User: The target is an archaeal nucleotidyl transferase of the AbiEii/AbiGii toxin family: MKKIFILTSYLQKKNLEGYVFKGGTCLAKAYLDHFRFSEDLDFTFIDQKLWEGKSTKNIKKICEERINTFGEQLEKISFGFKFDKKNINYVMLGSNNKLVTFKVHYISVLTGNPSFIKIQINFLEKIMFVPKTKELIPLIKINQFTKEDQIYFKEFLDFYKPIKIKVYDIREIVAEKVRSLLTRKTIKSRDAIDLLFIYNTFKIRPQDLLKETKEKLLFSIITYDKYKSNLILTKEKLQTLEFQYNEVYPLAIRSFNKEDFENYVKKLKPLLIEMAEEIKLK
The starting minibinder is: GREERRPSPIFVRLMKLAKSIDPSEDSVRRFIRFLDYEYKNAIIGFILSALAGNIEEESIEEGNEDLAFFPEELVEVKRVVLERYRRSR

Backbone model:
């Protein structure tokens, strides 16, 4: 049987060194024990001081070098990925190499259809909280195996060994999700359910992080022309924005209360409008 | 000739669920989506482990690079739940 993911002996240790795990999959694997379907891998480059004093051309070159290193290593790991920066099915570059998306392709054994895993890296970001080191929570937990099963399947269980990596502080996740809601081209209801689950577990509200979120937002619109443009459009879109329970219910693995969601989004919308209005874009 | 092999604990758990869920269209669709997520999540876990440097060459060289379940087990779980759905119509 052909091995799907390991074809080479050239794995470079600590390929994730210098990056911090973030986004919905980080939330599911590091904080909320797989509360919803989340399939993308999102990372931020940690050493933001590296960019201070550097020209746009120098930043683009450094980002390119890091993209090449990461992409070449990813190609060694998976058949479903070819490091080809000219092929958008594998690599999409954005914002003068400050953003990259890699797509790792596979065939679903359940559908027979092509699918992919996105791996996204943001090289320039305002990080407001010190990253945490966390052990990721497996979807299938070892305590589900009998002692006999653990012996029989020992070699398979090596793939379920704890992964310990740097992750965003939960407060950073909240602040960046609010920033993303304001700067993304399309507003996603999944961000609202994420904020609800964070509140229910950690009692952290977007209102608690207005200063940090504003700093991330200002950095983002200065650094990324597309985020500035999107914020302008979002100010108008927020007037009619509806976060729909029916759009998010199918995403949830863990049950949640419909009324709690609806009450939460009633509070979230005015906050987003207020933050969008506070930012002067002239 | 297949080597006789013990069903994975993942298969046992998922098959138990497949036999016990409500065979309504909505429940079956959600369960099949969950099966596909299990497969994708195993791929994600492998990618993260490899990038973090957690996968040892001994596991690779001795043919122990397989997922913690056999992919055909998920196909069989799907077949069972679809059969229940068909019978419930």
């Amino acid at each position: 049987m052909k091995k799907i993911f390991i074809l080479t002996s050239y794995l470079q240790k600590k390929n994730l060194e210098g990056y911090v795990f973030k986004g919905g999959t980080c939330l599911a694997k590091a904080y909320l024990d797989h509360f919803r379907f989340s399939e993308d891998l999102d990372f931020t480059f940690i050493d933001q001081k590296l960019w201070e004093g550097k020209s746009t051309k120098n930043i683009k070159k450094i980002c390119e070098e890091r993209i090449n290193t990461f992409g070449e290593q990813l190609e060694k790991i998976s058949f479903g990925f070819k490091f080809d920066k000219k092929n958008i099915n594998y690599v999409m570059l954005g914002s003068n190499n400050k953003l990259v998306t890699f797509k790792v392709h596979y065939i679903s054994v359940l559908t027979g259809n092509p699918s992919f895993i996105k791996i996204q890296i943001n090289f320039l970001e305002k990080i407001m909280f010190v990253p945490k080191t966390k052990e990721l929570i497996p979807l299938i937990k070892i305590n589900q195996f009998t002692k006999e099963d653990q012996i029989y399947f020992k070699e398979f269980l090596d793939f379920y060994k704890p992964i310990k990596i740097k992750v965003y502080d939960i407060r950073e996740i909240v602040a960046e999700k609010v920033r993303s809601l304001l700067t993304r081209k399309t507003i996603k209801s999944r961000d609202a359910i994420d904020l609800l689950f964070i509140y229910n577990t950690f009692k952290i509200r977007p209102q608690d992080l207005l200063k940090e979120t504003k700093e991330k937002l200002l950095f983002s619109i200065i650094t990324y022309d597309k985020y500035k443009s999107n914020l302008i459009l979002t100010k108008e879109k927020l007037q009619t924005l509806e976060f729909q329970y029916n759009e998010v219910y199918p995403l949830a693995i863990r049950s949640f209360n419909k009324e709690d969601f609806e009450n939460y989004v009633k509070k979230l919308k005015p906050l987003l409008i207020e933050m969008a209005e506070e930012i002067k874009l002239k | 000739g297949r080597e006789e092999r013990r069903p994975s604990p993942i298969f046992v758990r998922l098959m138990k669920l497949a036999k016990s869920i409500d065979p309504s269209e909505d429940s079956v669709r959600r369960f099949i989506r969950f099966l596909d997520y299990e497969y994708k999540n195993a791929i994600i876990g492998f990618i993260l482990s490899a990038l973090a440097g957690n996968i040892e060459e001994e596991s690779i060289e001795e043919g122990n690079e397989d997922l913690a379940f056999f992919p055909e087990e998920l196909v069989e779980v799907k077949r069972v739940v679809l059969e229940r759905y068909r019978r419930s119509r």
How does it sit?

Reply: Its second helix runs along the target, with Y37 against target F37 and I253, and I43, I44, I47, L48 and L51 on a largely hydrophobic surface. Helix 1 lies near target F145 and F153, while helix 3 reaches target V109 and L110. All structures and binding changes here are computed by a model, not measured.

User: The first step is R33→Q. Binder R33 rests on target F37 and hydrogen-bonds to the P250 backbone. What happens?

Reply: Predicted binding is essentially unchanged. Glutamine keeps the F37 contact without the hydrogen bond, suggesting that bond matters little. The starting design remains the baseline.

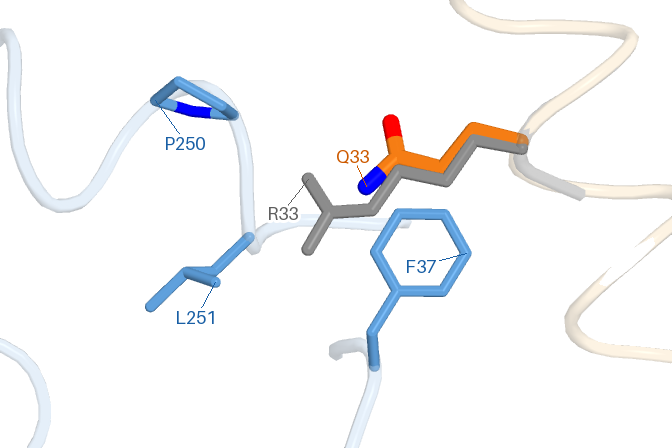
R33→Q near target F37 and P250, with the old side chain gray, the new one orange and target residues blue. Throughout, dashed lines are the polar contacts of just the one model drawn; the text goes by what most predictions agree on, which may be fewer bonds.

User: What about P9→E + L35→I + S49→D + E65→W? P9 meets target F145, D149 and F153, L35 meets L110, S49 grazes F159 and I163, and E65 forms a salt bridge with K3.

Reply: This is predicted to bind far worse. The salt bridge and position 35's hold on target L110 disappear, and E9 puts a charge among aromatic rings. Any of these could contribute.

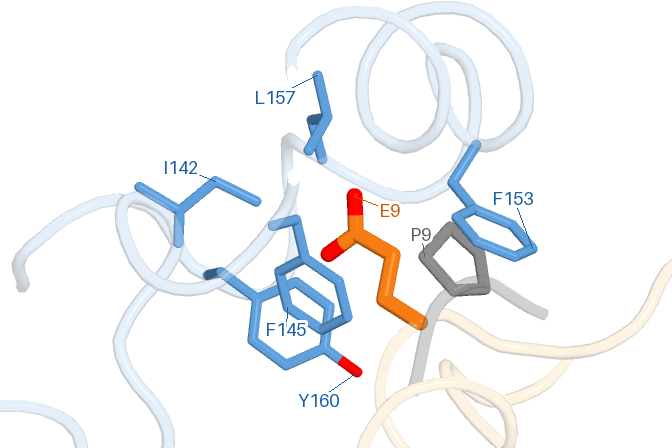
P9→E near target F145, F153 and Y160, with the old binder overlaid on the new pose.

User: And A52→L? The alanine only brushes target K14, L16, I163 and I165.

Reply: It is superior by the score and becomes the baseline. Leucine settles against target L16, probably filling hydrophobic space that alanine cannot reach, although binder L51 loses its backbone hydrogen bond to L16.

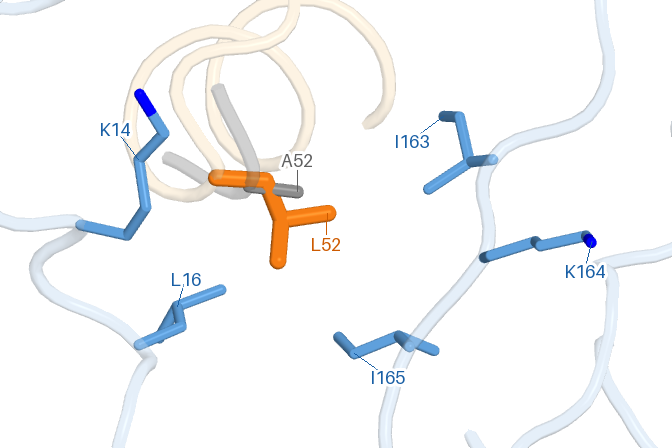
A52→L beside target L16, I163 and I165.

User: Next is K40→I. The lysine lies against target Y106 and I117, forms a salt bridge with E39 and hydrogen-bonds to the F116 backbone.

Reply: Predicted binding is improved, so I40 joins the baseline. It touches target E39, Y106 and I117 without either polar bond. The pose shifts, and binder D36 gains hydrogen bonds to the target backbone at V109 and L110. A hydrophobic side chain may suit Y106 and I117 enough to outweigh the lost charge pair.

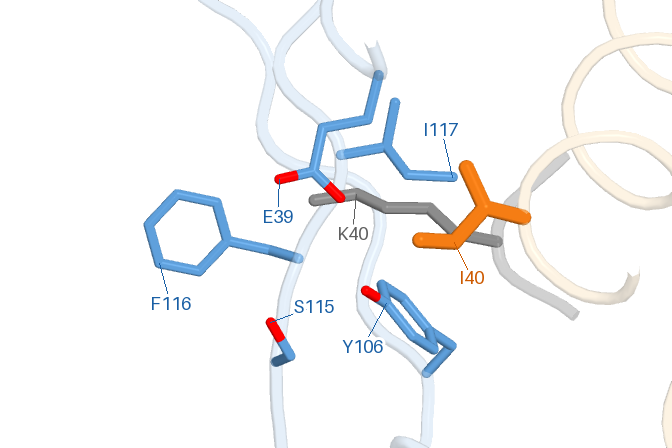
K40→I among target E39, Y106 and I117.

User: How about R6→Q + F34→L + F46→Y + L74→F? R6 pairs with target D149 and touches Y152 and F153; F34 meets L139, F46 meets I77 and F159, and L74 meets V109.

Reply: This is expected to be a much weaker binder. In a shifted pose, Q6 lacks the salt bridge, L34 moves to target F37, Y46 leaves F159 while bonding to the I77 backbone, and F74 hardly reaches V109. No single replacement can be blamed.

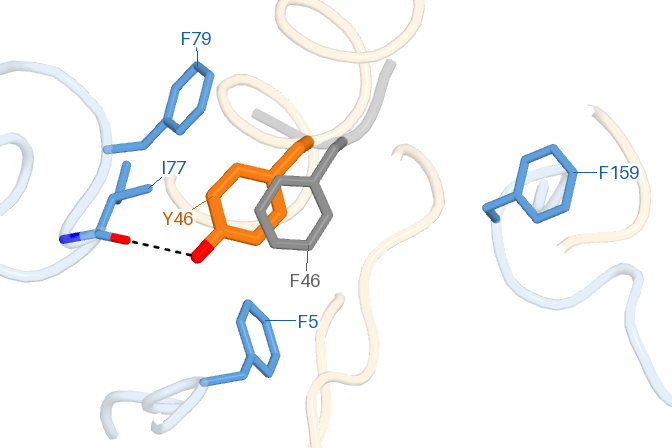
F46→Y near target F5, I77 and F159.

User: What does D36→E do? The aspartate hydrogen-bonds to target S108 and the backbone of V109 and L110.

Reply: It is predicted to diminish binding sharply. Glutamate keeps S108 but loses the backbone bonds, and binder I32 comes off target L110. In this baseline, the longer side chain seems to fit that loop poorly.

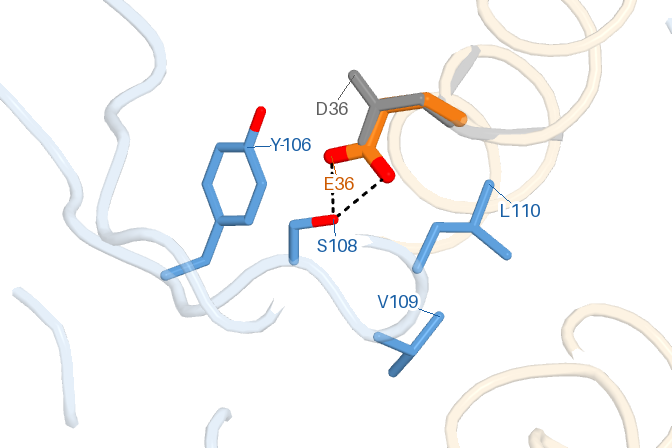
D36→E beside target S108, V109 and L110.

User: And N41→Q + A50→L + E57→V + L74→D? N41 bonds to target K29 and touches L139, A50 meets I77, L74 meets V109, and E57 has no regular partner.

Reply: The result is far inferior by the score. Q41 adds a bond to the target S38 backbone and L50 reaches K76, but the pose shifts, D74 loses V109, and binder R6 loses its salt bridge. Those losses may outweigh the gains.

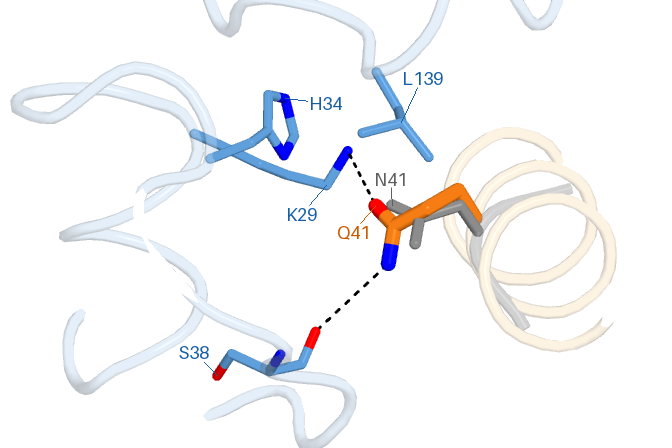
N41→Q near target K29, S38 and L139.

User: What about G45→V, where glycine skims target F159 and I163?

Reply: Predicted binding is reduced. Valine makes contact with I163, which does not explain the drop. Possibly its branched side chain is awkward in this part of the helix.

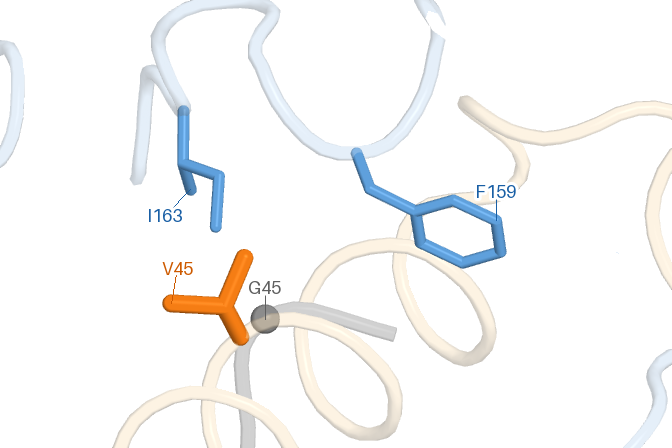
G45→V beside target F159 and I163.

User: And S8→T? This loop serine leans on target F153.

Reply: Predicted binding holds level. Threonine gives up that contact, so it appears dispensable.

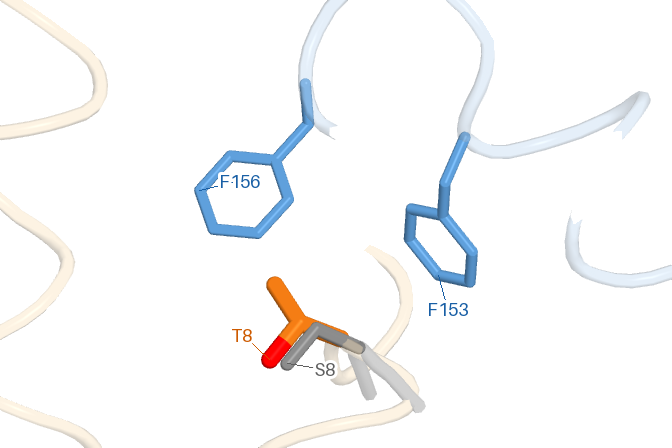
S8→T near target F153 and F156.

User: I10→V shortens a side chain touching target I140, F145, F156 and Y160. What follows?

Reply: The two are comparable by the score. Valine retains only Y160, hinting that extensive packing here is not essential.

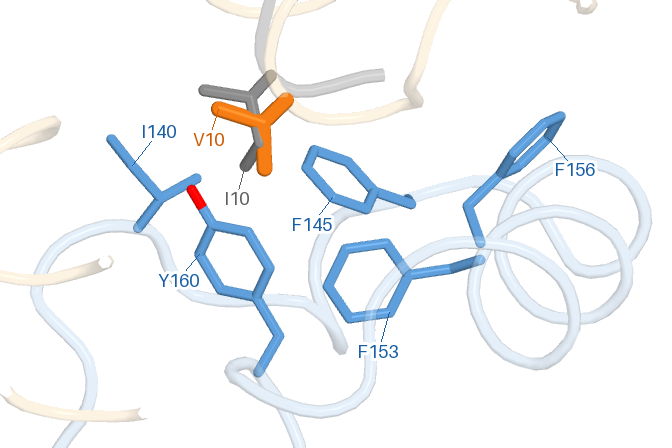
I10→V among target I140, F145, F156 and Y160.

User: And R30→K? The arginine hydrogen-bonds to the target backbone at A252.

Reply: It is predicted to bind about as well. Lysine, also a hydrogen-bond donor, preserves that bond and touches target P250. The baseline still carries only A52→L + K40→I.

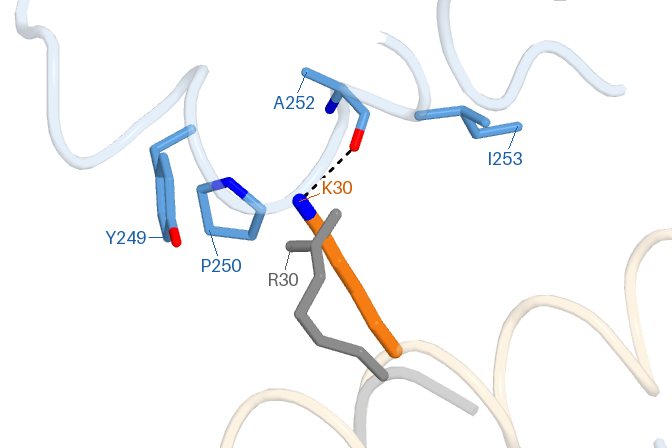
R30→K near target P250 and A252.

User: The next step is R6→K + D36→E + F70→H + P71→Y. R6 engages target D149, Y152 and F153, D36 holds the S108 to L110 stretch, binder F70 meets target F156, and P71 grazes V109.

Reply: Together they are predicted to boost binding, and all enter the baseline. K6 makes a backbone hydrogen bond to target Y152, H70 meets F159, and Y71 lies on I107 and V109. E36 retains the aspartate's bonds and adds one to target Y106. Since D36→E alone is strongly disfavored, its fit probably depends on the accompanying replacements, perhaps Y71, though none of those is tested separately.

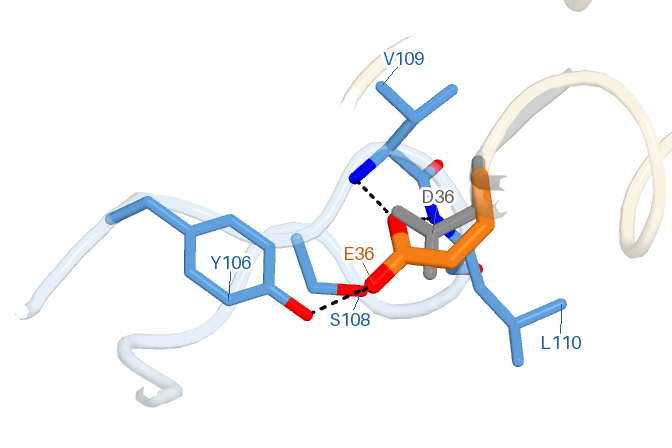
D36→E with target Y106, S108, V109 and L110.

User: What about R2→K + K6→Y + E58→M + I60→F? R2 and E58 lightly touch target F156 and F5 respectively, K6 bonds to Y152, and I60 meets I77.

Reply: Predicted binding stays much the same. Y6 keeps the backbone bond, which needs no particular side chain, while K2 and M58 find no lasting partner. F60 adds target K76 without evident benefit.

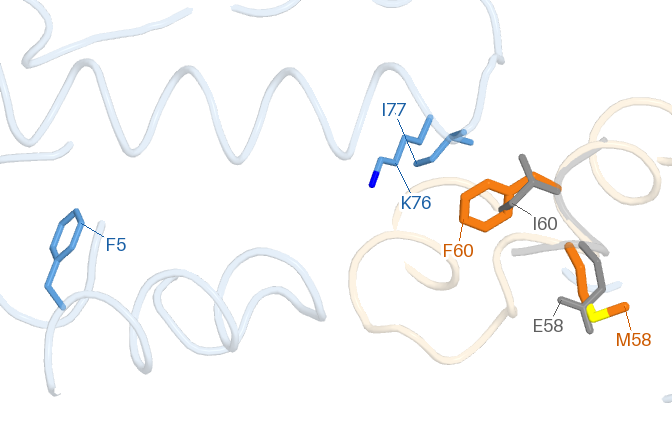
I60→F + E58→M near target F5, K76 and I77.

User: And L51→N? The leucine nestles against target L16, F70 and I77.

Reply: It is roughly equal by the score. Asparagine leaves target F70 but hydrogen-bonds to N15, and its backbone bonds to those of N15 and L16. Polar bonding may compensate for lost hydrophobic contact.

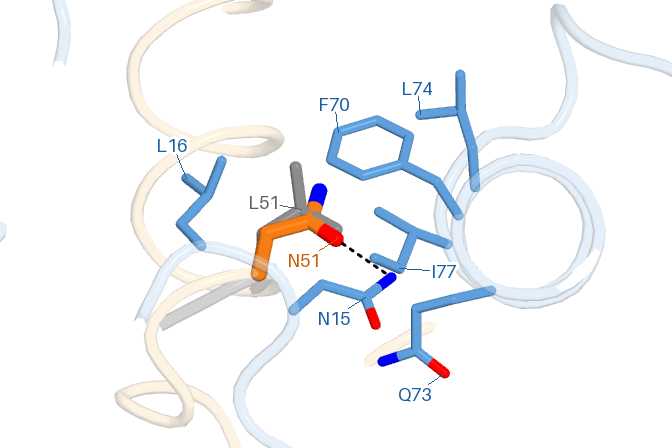
L51→N near target N15, L16, F70 and I77.

User: How does R2→A + R5→K + A50→S + I60→F fare? R2 and R5 brush target F156 and Y152 respectively, while A50 and I60 rest on I77.

Reply: It is expected to bind similarly. A2 and K5 have no consistent contact, S50 stays on target I77, and F60 again adds K76. These positions seem to tolerate some variation.

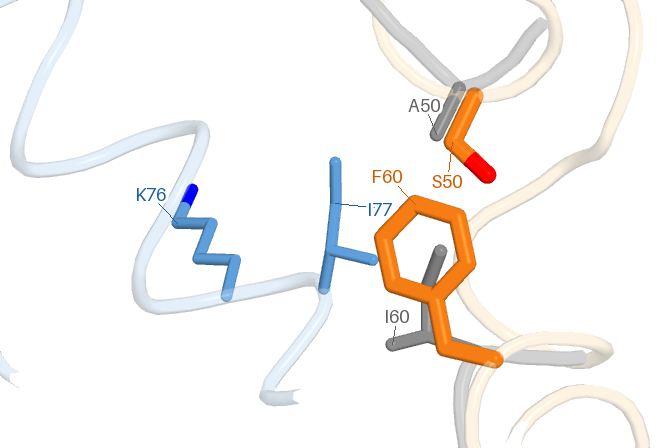
I60→F + A50→S beside target K76 and I77.

User: And I10→W? In this baseline, isoleucine touches target I140, F153 and Y160.

Reply: Predicted binding hardly moves. Tryptophan keeps I140 and F153 but not Y160. Together with the valine result, this suggests room for hydrophobic residues of quite different sizes.

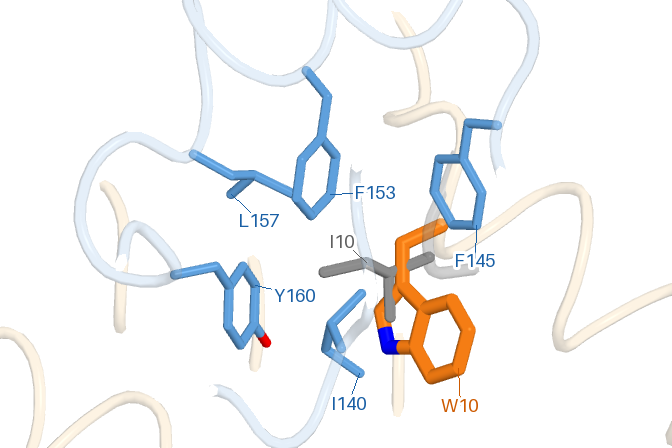
I10→W among target I140, F153 and Y160.

User: What about K6→R, where lysine has its backbone bond to target Y152?

Reply: Predicted binding is effectively unchanged, and the baseline stands. Arginine rests against Y152 without recovering the D149 salt bridge, so R6→K alone is unlikely to explain the earlier gain.

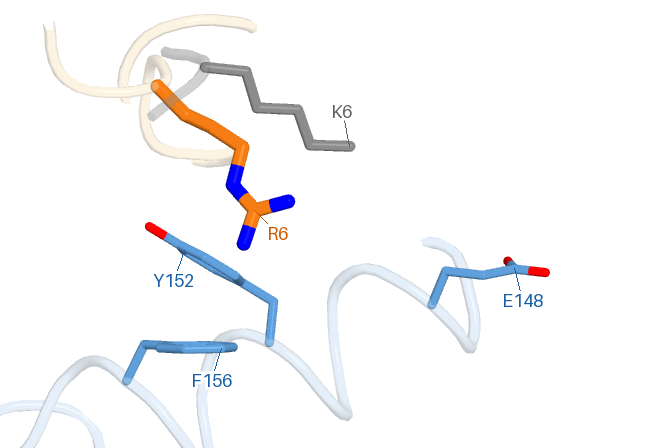
K6→R near target E148, Y152 and F156.

User: Which design comes out best overall?

Reply: The one carrying R6→K + D36→E + K40→I + A52→L + F70→H + P71→Y, which is predicted to bind far better than the start, with a confidently modelled interface.
Its sequence is: GREERKPSPIFVRLMKLAKSIDPSEDSVRRFIRFLEYEYINAIIGFILSALLGNIEEESIEEGNEDLAFHYEELVEVKRVVLERYRRSR

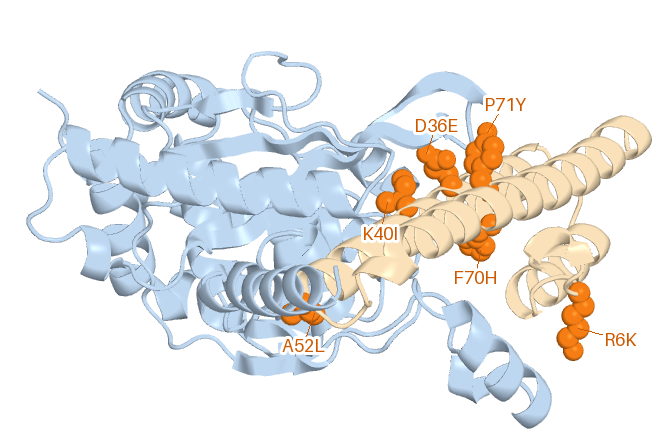
The final complex, with the target pale blue, the binder pale orange and side chains that differ from the start as orange spheres.

User: What does this target want from a binder?

Reply: The predictions favor a long helix with a hydrophobic face. The individually supported gains are isoleucine at binder position 40, against target Y106 and I117, and leucine at 52, against target L16. Binder Y37, I43, I44, I47 and L48 also line the interface, though they are never varied.

Around target Y106 to L110, the favored design combines a hydrogen-bonding carboxylate at binder position 36 with packing from Y71 and L74. Aspartate is preferred at 36 when nothing else changes; glutamate is favored only alongside K6, H70 and Y71.

Binder positions 6, 8, 10, 30, 33 and 51 accept the single replacements tried. The predictions argue against valine at 45 and, less conclusively because several replacements come together, against combinations that pull the binder away from target V109 and L110.